User: How does a binder grip a surface made largely of small serines, threonines and alanines, interrupted by long, charged arginines? That is the problem at this site on a YiiD C-terminal domain-containing protein from a Xanthomonadales bacterium.

Target: MFNLEKLVAEMRETIPLTRSMALEGLRYDGNELILTVPLAPNVNDKGCAFGGSLACLATVTGWGLLRLALAEQGHAADLYIQDQQTRFLAPAWGRLYARCHWTSSEKATFLSAYAARGKARAAVHVACTSDDLEVCTMEARYAALTPGSNRPASQPAE

Starting 76-residue minibinder: SKNEERVTAIFYEAIKQVAKDLGITEELDAEAVKDKYGDLVGILNGTSIDLDFDADESSEEVFSALYAIIKAVLEQ

Predicted complex (target, then binder):
Amino acid sequence: MFNLEKLVAEMRETIPLTRSMALEGLRYDGNELILTVPLAPNVNDKGCAFGGSLACLATVTGWGLLRLALAEQGHAADLYIQDQQTRFLAPAWGRLYARCHWTSSEKATFLSAYAARGKARAAVHVACTSDDLEVCTMEARYAALTPGSNRPASQPAE
Amino acid sequence: SKNEERVTAIFYEAIKQVAKDLGITEELDAEAVKDKYGDLVGILNGTSIDLDFDADESSEEVFSALYAIIKAVLEQ
């Protein structure tokens, strides 16, 4: 079964930046995902968290929640972020955690829309914390699309 | 817009048909369904999940998709 451990392994294999961030999975319960990174590879010039790393962590956490939901239904959708707004609230001096959750009704609506139409979009909220302080929030929209529907055509081999 | 009004009307018809098909025996109108399943209307009207039905999609296509979505939500 596709799970948190397989999600993180897939991300690290296919999204190289997540290896540099040292991305780890903390928890997934079917409706909430928590991902985490250590501070050290994600510092800015001041020694606190780099804002770009926080935005990336939030982005892959929203992405991961939807990826897990799609996989639970056996869907191999192509999943894209469409837009995001990230707000930085405080400097982060410790390990970074990102949490994203949705209700069972939101999850069922998204999955059934994808099943019925070959596409679905979801807005999510991601909260990032460090030392139990909310240091960043992200609002974002994602789209799940039929595999290959948004990709360039392959060129023939010579 | 006219398409939003069309989709809303189809949404309420789809709720009634799903309720009938699932064996909900109460006579329901759109307001009674809204009261009994309050959060469903908010979610399906796109507060967090955007369904984005086009004006070019036929009413039959919209109904079929909404029926499937409503049924899945009510059966979870």
């Amino acid at each position: 079964m596709f799970n948190l451990e397989k999600l993180v392994a897939e991300m690290r294999e296919t999204i190289p930046l997540t290896r540099s961030m040292a991305l780890e999975g903390l928890r997934y319960d079917g409706n909430e995902l928590i991902l985490t990174v250590p501070l050290a590879p994600n510092v800015n010039d001041k020694g606190c968290a780099f804002g770009g790393s926080l935005a990336c962590l939030a982005t892959v956490t929203g992405w991961g929640l939807l990826r897990l939901a799609l996989a639970e239904q056996g869907h191999a959708a192509d999943l894209y972020i469409q837009d995001q707004q990230t707000r930085f609230l405080a400097p982060a001096w410790g390990r970074l955690y990102a949490r994203c959750h949705w209700t069972s009704s939101e999850k069922a609506t998204f999955l059934s829309a994808y099943a019925a139409r070959g596409k679905a979009r979801a807005a999510v909220h991601v909260a990032c914390t460090s030392d139990d302080l909310e240091v960043c929030t992200m609002e974002a929209r994602y789209a799940a699309l039929t595999p290959g529907s948004n990709r360039p055509a392959s060129q023939p081999a010579e | 817009s006219k398409n939003e009004e069309r989709v809303t009307a189809i949404f309420y018809e789809a709720i009634k048909q799903v309720a009938k098909d699932l064996g909900i025996t109460e006579e329901l109108d759109a307001e009674a369904v809204k009261d009994k399943y309050g959060d469903l209307v908010g979610i399906l009207n796109g507060t967090s999940i955007d369904l984005d039905f086009d004006a070019d999609e036929s009413s039959e296509e919209v109904f079929s998709a909404l029926y499937a979505i409503i049924k899945a939500v009510l059966e979870q």

Expert: Small side chains call for close packing, while arginines invite acidic partners. Every structure and binding outcome here is computed, not measured.

The starting binder lays Ile43, Ile69 and Val73 against the target helix around Thr109. A binder loop forms backbone hydrogen bonds with the target strand at Arg121 and Ala123, and binder carboxylates pair with target Arg117 and Arg121.

User: Does a mutant with Phe53 to Trp and Ala65 to Thr show enhanced predicted affinity over the parent sequence?

Expert: No, greatly diminished. Both original residues pack against target Arg117, and the mutant has no reliable bound model. Each replacement is bulkier and may crowd that arginine, but their effects cannot be separated.

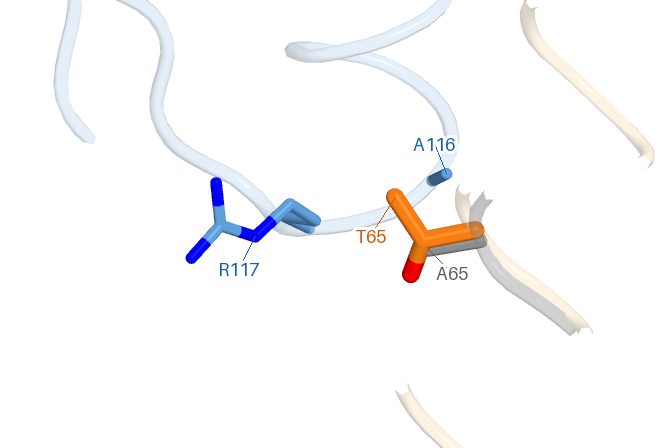
Ala65 to Thr near target Ala116 and Arg117, with the old side chain gray, the new one orange and target residues blue. In every panel, a dashed line is a polar contact in that particular model; the description keeps to bonds found in a majority of the models.

User: Would Ser48 to Ala with Ile69 to Leu be a step backward?

Expert: Yes, predicted binding worsens sharply, and the binder's placement becomes uncertain. Ser48 hydrogen-bonds to target Glu106, and Ile69 rests on target Thr109, Ser112 and Ala113. Alanine lacks the hydroxyl and leucine branches differently, so either could matter.

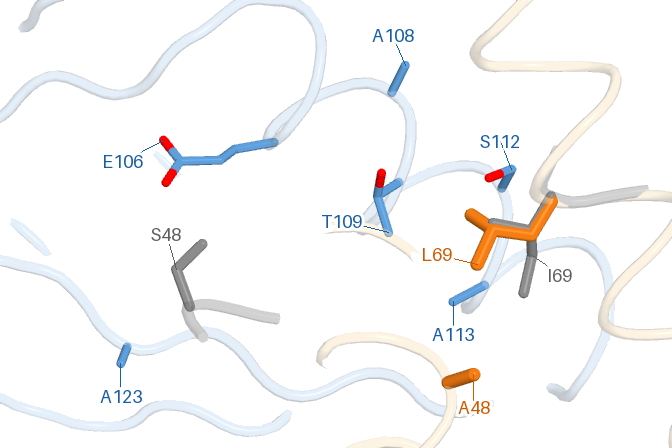
Ile69 to Leu and Ser48 to Ala, overlaid on the parent's pose near target Glu106, Thr109, Ala113 and Ala123.

User: Do Ile49 to Tyr and Gln76 to Ser give better affinity?

Expert: No, poorer predicted affinity, without a dependable pose. Ile49 nestles among target Trp102, Glu106, Thr109, Phe110 and Ala122, where tyrosine may fit badly. Serine may also be too short to keep Gln76's hydrogen bond to target Ser105.

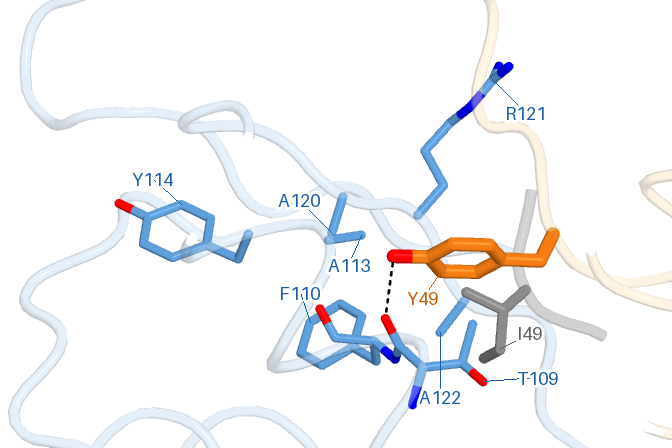
Ile49 to Tyr beside target Thr109, Phe110 and Ala122.

User: Is affinity enhanced by Glu57 to Trp with Val73 to Asn?

Expert: No, the prediction is much diminished, with no clear docking. Tryptophan cannot make Glu57's salt bridge to target Arg117, and asparagine puts a polar amide where valine packs on target Thr109.

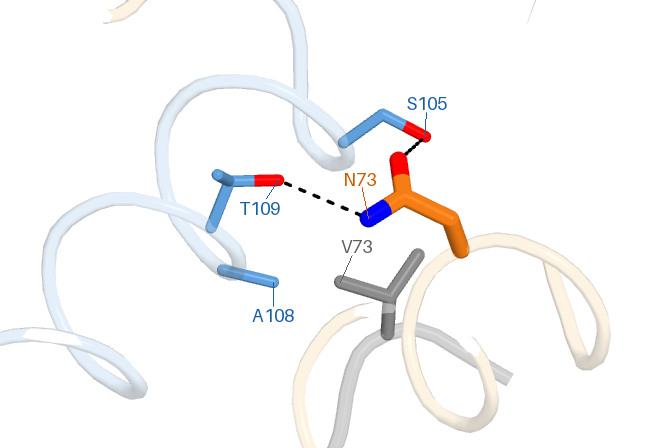
Val73 to Asn facing target Ser105, Ala108 and Thr109.

User: Would Ala65 to Tyr alone set the binder back?

Expert: Yes, modelled binding worsens greatly. The small methyl group lies against target Arg117, whereas the tyrosine mutant finds no convincing pose. The space probably cannot hold a ring.

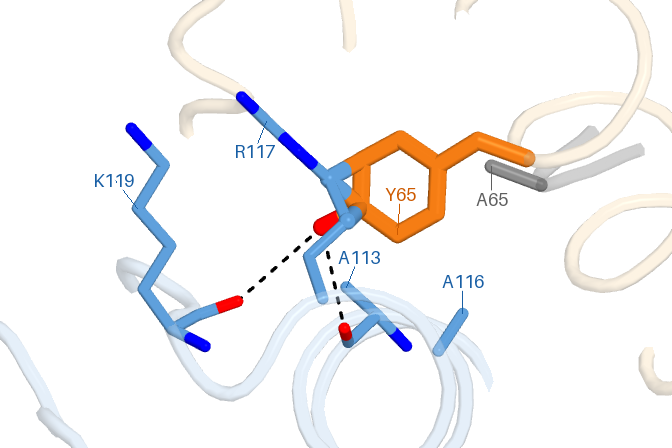
Ala65 to Tyr among target Ala113, Ala116, Arg117 and Lys119.

User: Does Ser48 to Ala with Val73 to Ile beat the parent sequence for affinity?

Expert: No, expected affinity is poorer and the pose unresolved. The hydroxyl that bonds to target Glu106 goes again, while the side chain against target Thr109 grows. Both Ala48 mutants fare badly, but neither isolates that mutation.

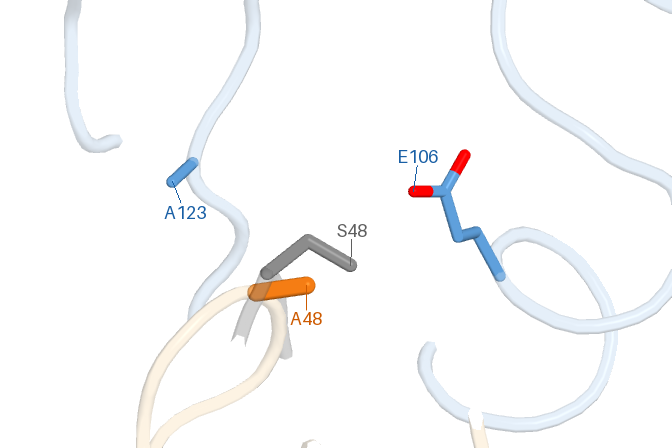
Ser48 to Ala near target Glu106 and Ala123.

User: Do Asp39 to Glu and Ala65 to Asp enhance affinity?

Expert: Yes, predicted affinity is enhanced, and this becomes the parent sequence. Asp39 has no lasting target contact, but the longer Glu39 hydrogen-bonds to target Thr103 and packs on Ser105. Asp65 keeps alanine's packing on target Arg117 and adds a salt bridge. A compact acid seems to suit that spot, though either mutation could supply the gain.

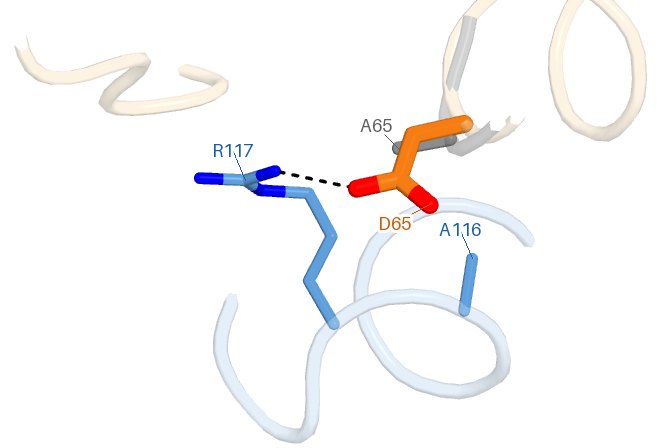
Ala65 to Asp beside target Ala116 and Arg117.

User: Would Ile43 to His, Ile69 to Leu and Gln76 to Asn together be a step backward?

Expert: Yes, a large one in the prediction, leaving no trustworthy complex. In the parent, Ile43 covers target Ser105, Glu106 and Thr109, Ile69 also meets Thr109, and Gln76 touches target Ser104. Reshaping three contacts along one helix may spoil the fit.

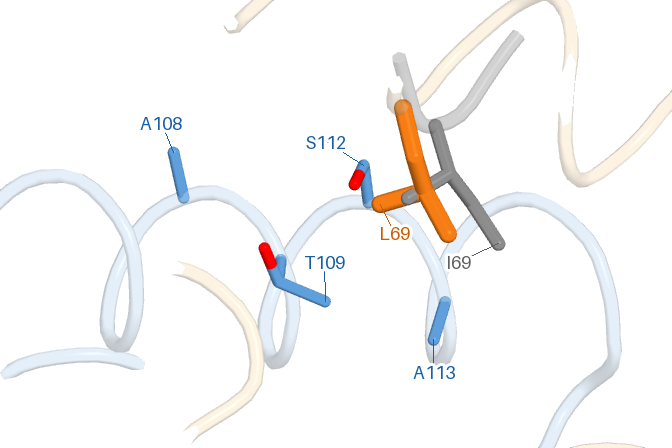
Ile69 to Leu, overlaid on the parent's pose at target Ala108, Thr109, Ser112 and Ala113.

User: Is affinity better with Asp50 to Ile and Glu57 to Tyr?

Expert: No, it is predicted to be far poorer, with no settled pose. Asp50 forms a salt bridge with target Arg121, and Glu57 with target Arg117. Neutral replacements forfeit both charge pairs, a plausible cause.

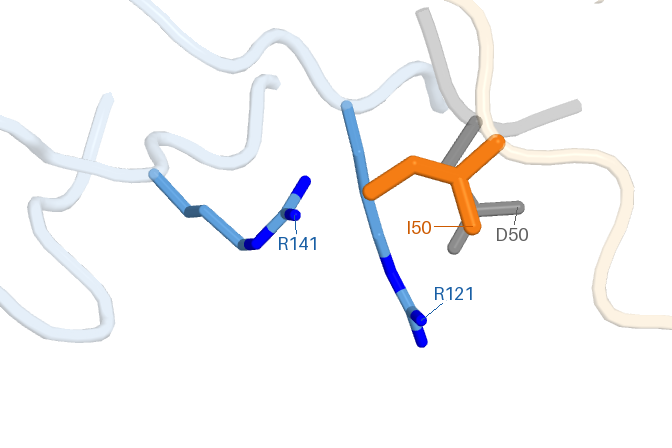
Asp50 to Ile near target Arg121 and Arg141.

User: Does the Ile69 to Tyr mutant show enhanced affinity?

Expert: No, computed affinity is severely diminished. Isoleucine fits against target Thr109, Ser112 and Ala113, and this mutation alone leaves the docking uncertain. A long aromatic side chain presumably cannot sit so close to the helix.

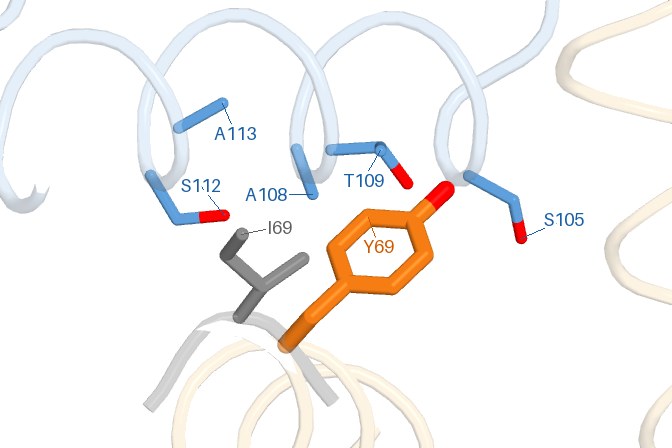
Ile69 to Tyr, overlaid on the parent's pose near target Thr109, Ser112 and Ala113.

User: Would Ile24 to Val, Ser48 to Gly and Val73 to Thr lose ground?

Expert: No, they are a predicted step forward, and all three enter the parent sequence. Thr73 keeps valine's branched shape and its packing on target Ser105, and hydrogen-bonds to target Thr109, though contact with Ala108 goes. Position 24 makes no persistent target contact before or after.

Gly48 gives up serine's bonds to target Glu106 and Ala123 and only grazes Arg121, so those bonds are dispensable here. Binder Thr47 and Leu51 now pack on target Arg121, and Thr47 also on Ala122. Meanwhile binder Ile49 leaves target Trp102 and Glu106, and binder Glu39 leaves target Ser105. Glycine may let the loop resettle, but no single mutation can take the credit.

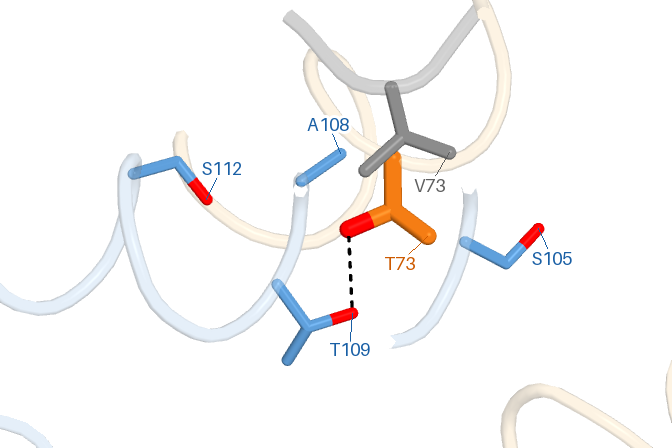
Val73 to Thr facing target Ser105, Ala108, Thr109 and Ser112.

User: Do Ile69 to Thr and Thr73 to Ile improve affinity?

Expert: No, modelled affinity is much poorer, and no firm pose emerges. The swap shrinks the nonpolar side chain against target Thr109 and Ala113 and removes the hydroxyl bonded to Thr109. Where each group sits seems to matter.

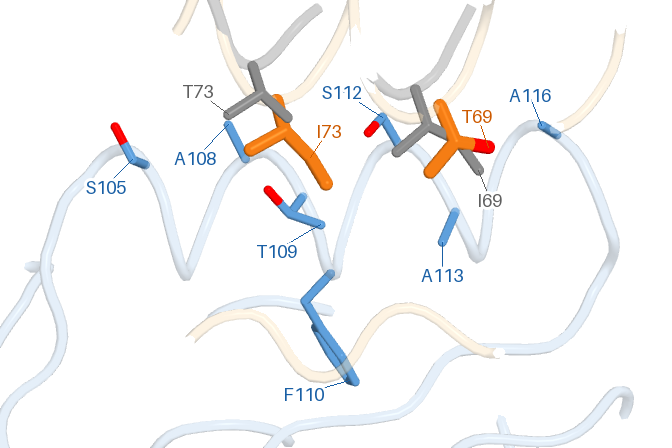
Ile69 to Thr and Thr73 to Ile, overlaid on the parent's pose near target Ser105, Thr109 and Ala113.

User: Is affinity enhanced with Ile43 to Phe and Gln76 to Arg?

Expert: No, it is strongly diminished in the prediction, with the binding mode undefined. Ile43 packs on target Ser105, Glu106 and Thr109, and Gln76 now on target Ala108. Either larger replacement might push the partners apart.

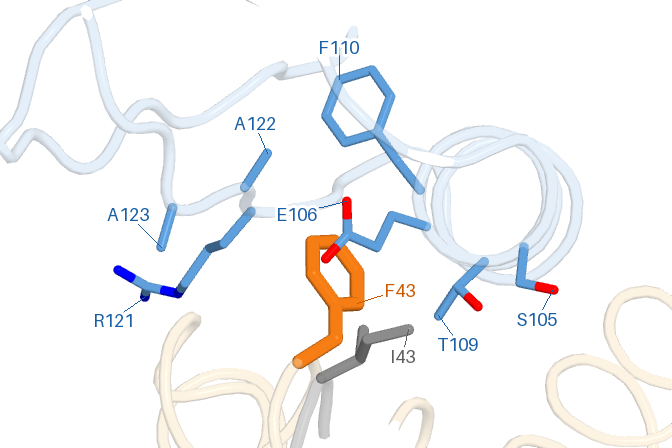
Ile43 to Phe near target Ser105, Glu106 and Thr109.

User: Would Glu39 to Leu, Gly46 to Leu and Glu57 to Asp be a setback?

Expert: Yes, expected binding worsens greatly, with no credible placement. Leu39 cannot keep the side-chain hydrogen bond to target Thr103. Leu46 adds bulk where glycine brushes target Ala123 and Arg141, and Asp57 may fall short of target Arg117. Any of these could contribute.

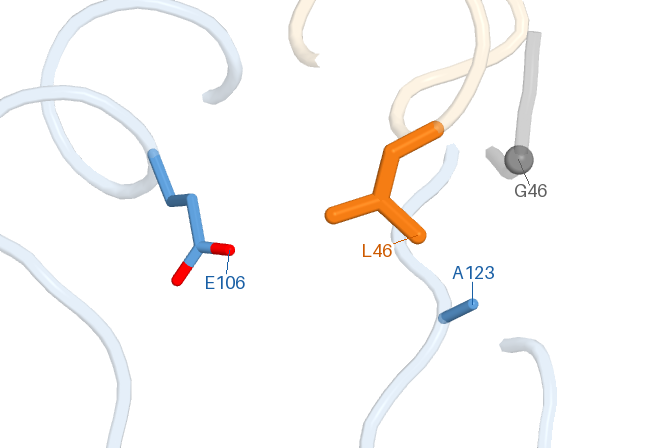
Gly46 to Leu near target Glu106 and Ala123.

User: Does Ser59 to Asp give better affinity than the parent sequence has?

Expert: Yes, better predicted affinity, and the mutation is kept. Neither residue has a stable contact with the target, so contacts do not explain it. The added negative charge might complement the arginine-bearing site from a distance.

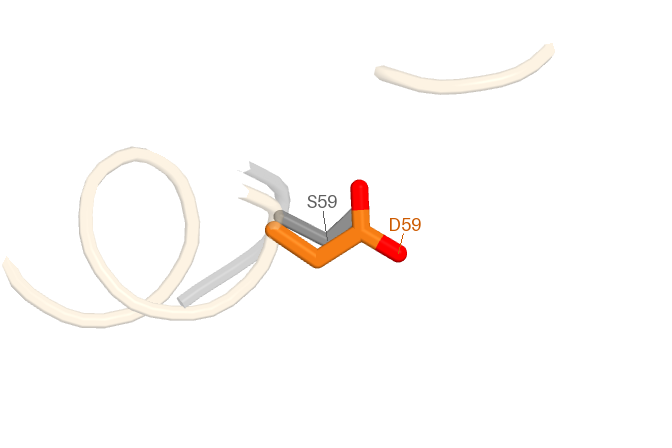
Ser59 to Asp, with no target residue close enough to draw.

User: Does the Tyr37 to His mutant show enhanced affinity?

Expert: No, computed affinity is greatly diminished, although neither side chain steadily touches the target. Binder Glu39 loses its hydrogen bond to target Thr103, and binder Thr47 its packing on target Ala122. Binder Ile69 and Gln76 gain contacts with target Ser112 and Ser105, respectively. The effect appears indirect, perhaps through the binder's own packing.

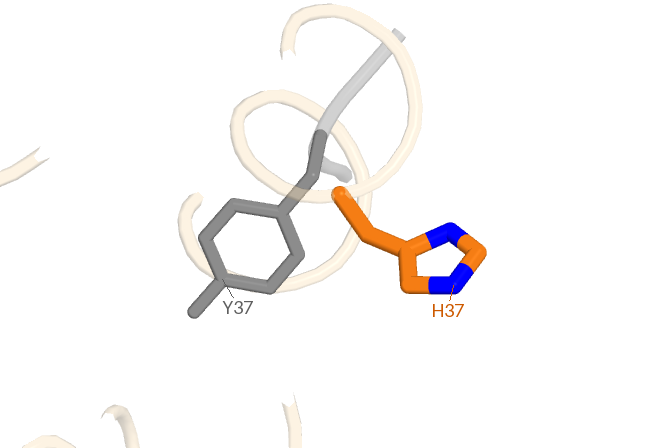
Tyr37 to His, with no target residue near enough to show.

User: Which design is best overall, and what does this target want?

Expert: The best combines Ile24 to Val, Asp39 to Glu, Ser48 to Gly, Ser59 to Asp, Ala65 to Asp and Val73 to Thr. It is predicted to bind far better than the start, with a confidently modelled interface.

Its sequence: SKNEERVTAIFYEAIKQVAKDLGVTEELDAEAVKDKYGELVGILNGTGIDLDFDADESDEEVFSDLYAIIKATLEQ

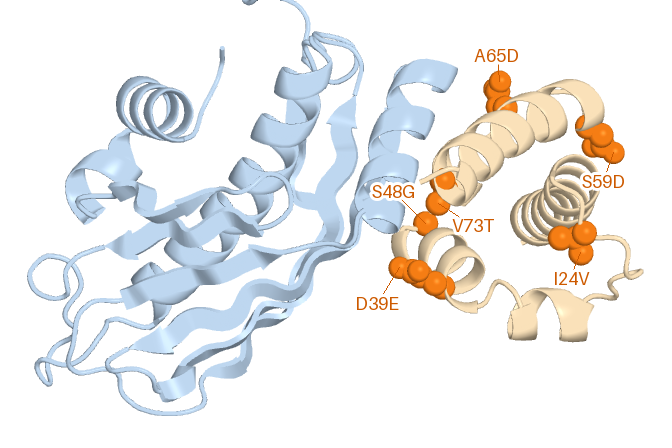
The whole final complex, target pale blue and binder pale orange, with side chains that differ from the start as orange spheres.

The predictions favor acids at the target's arginines: binder Glu57 and Asp65 at Arg117, with Phe53 packing alongside, and binder Asp52 at Arg121. Along the target helix they favor isoleucines at binder positions 43 and 69, with Thr73 hydrogen-bonding to target Thr109 and Glu39 to target Thr103. At the target strand, the favored arrangement has binder Thr47 and Leu51 against Arg121, with glycine at 48. Away from the interface, they prefer binder Asp59 and Tyr37.

The clearest things to avoid are tyrosine at binder position 65 or 69 and histidine at 37, each predicted to be costly alone. With less certainty, because those mutations come in groups, the predictions also disfavor removing interface acids or adding bulk against the target's small residues.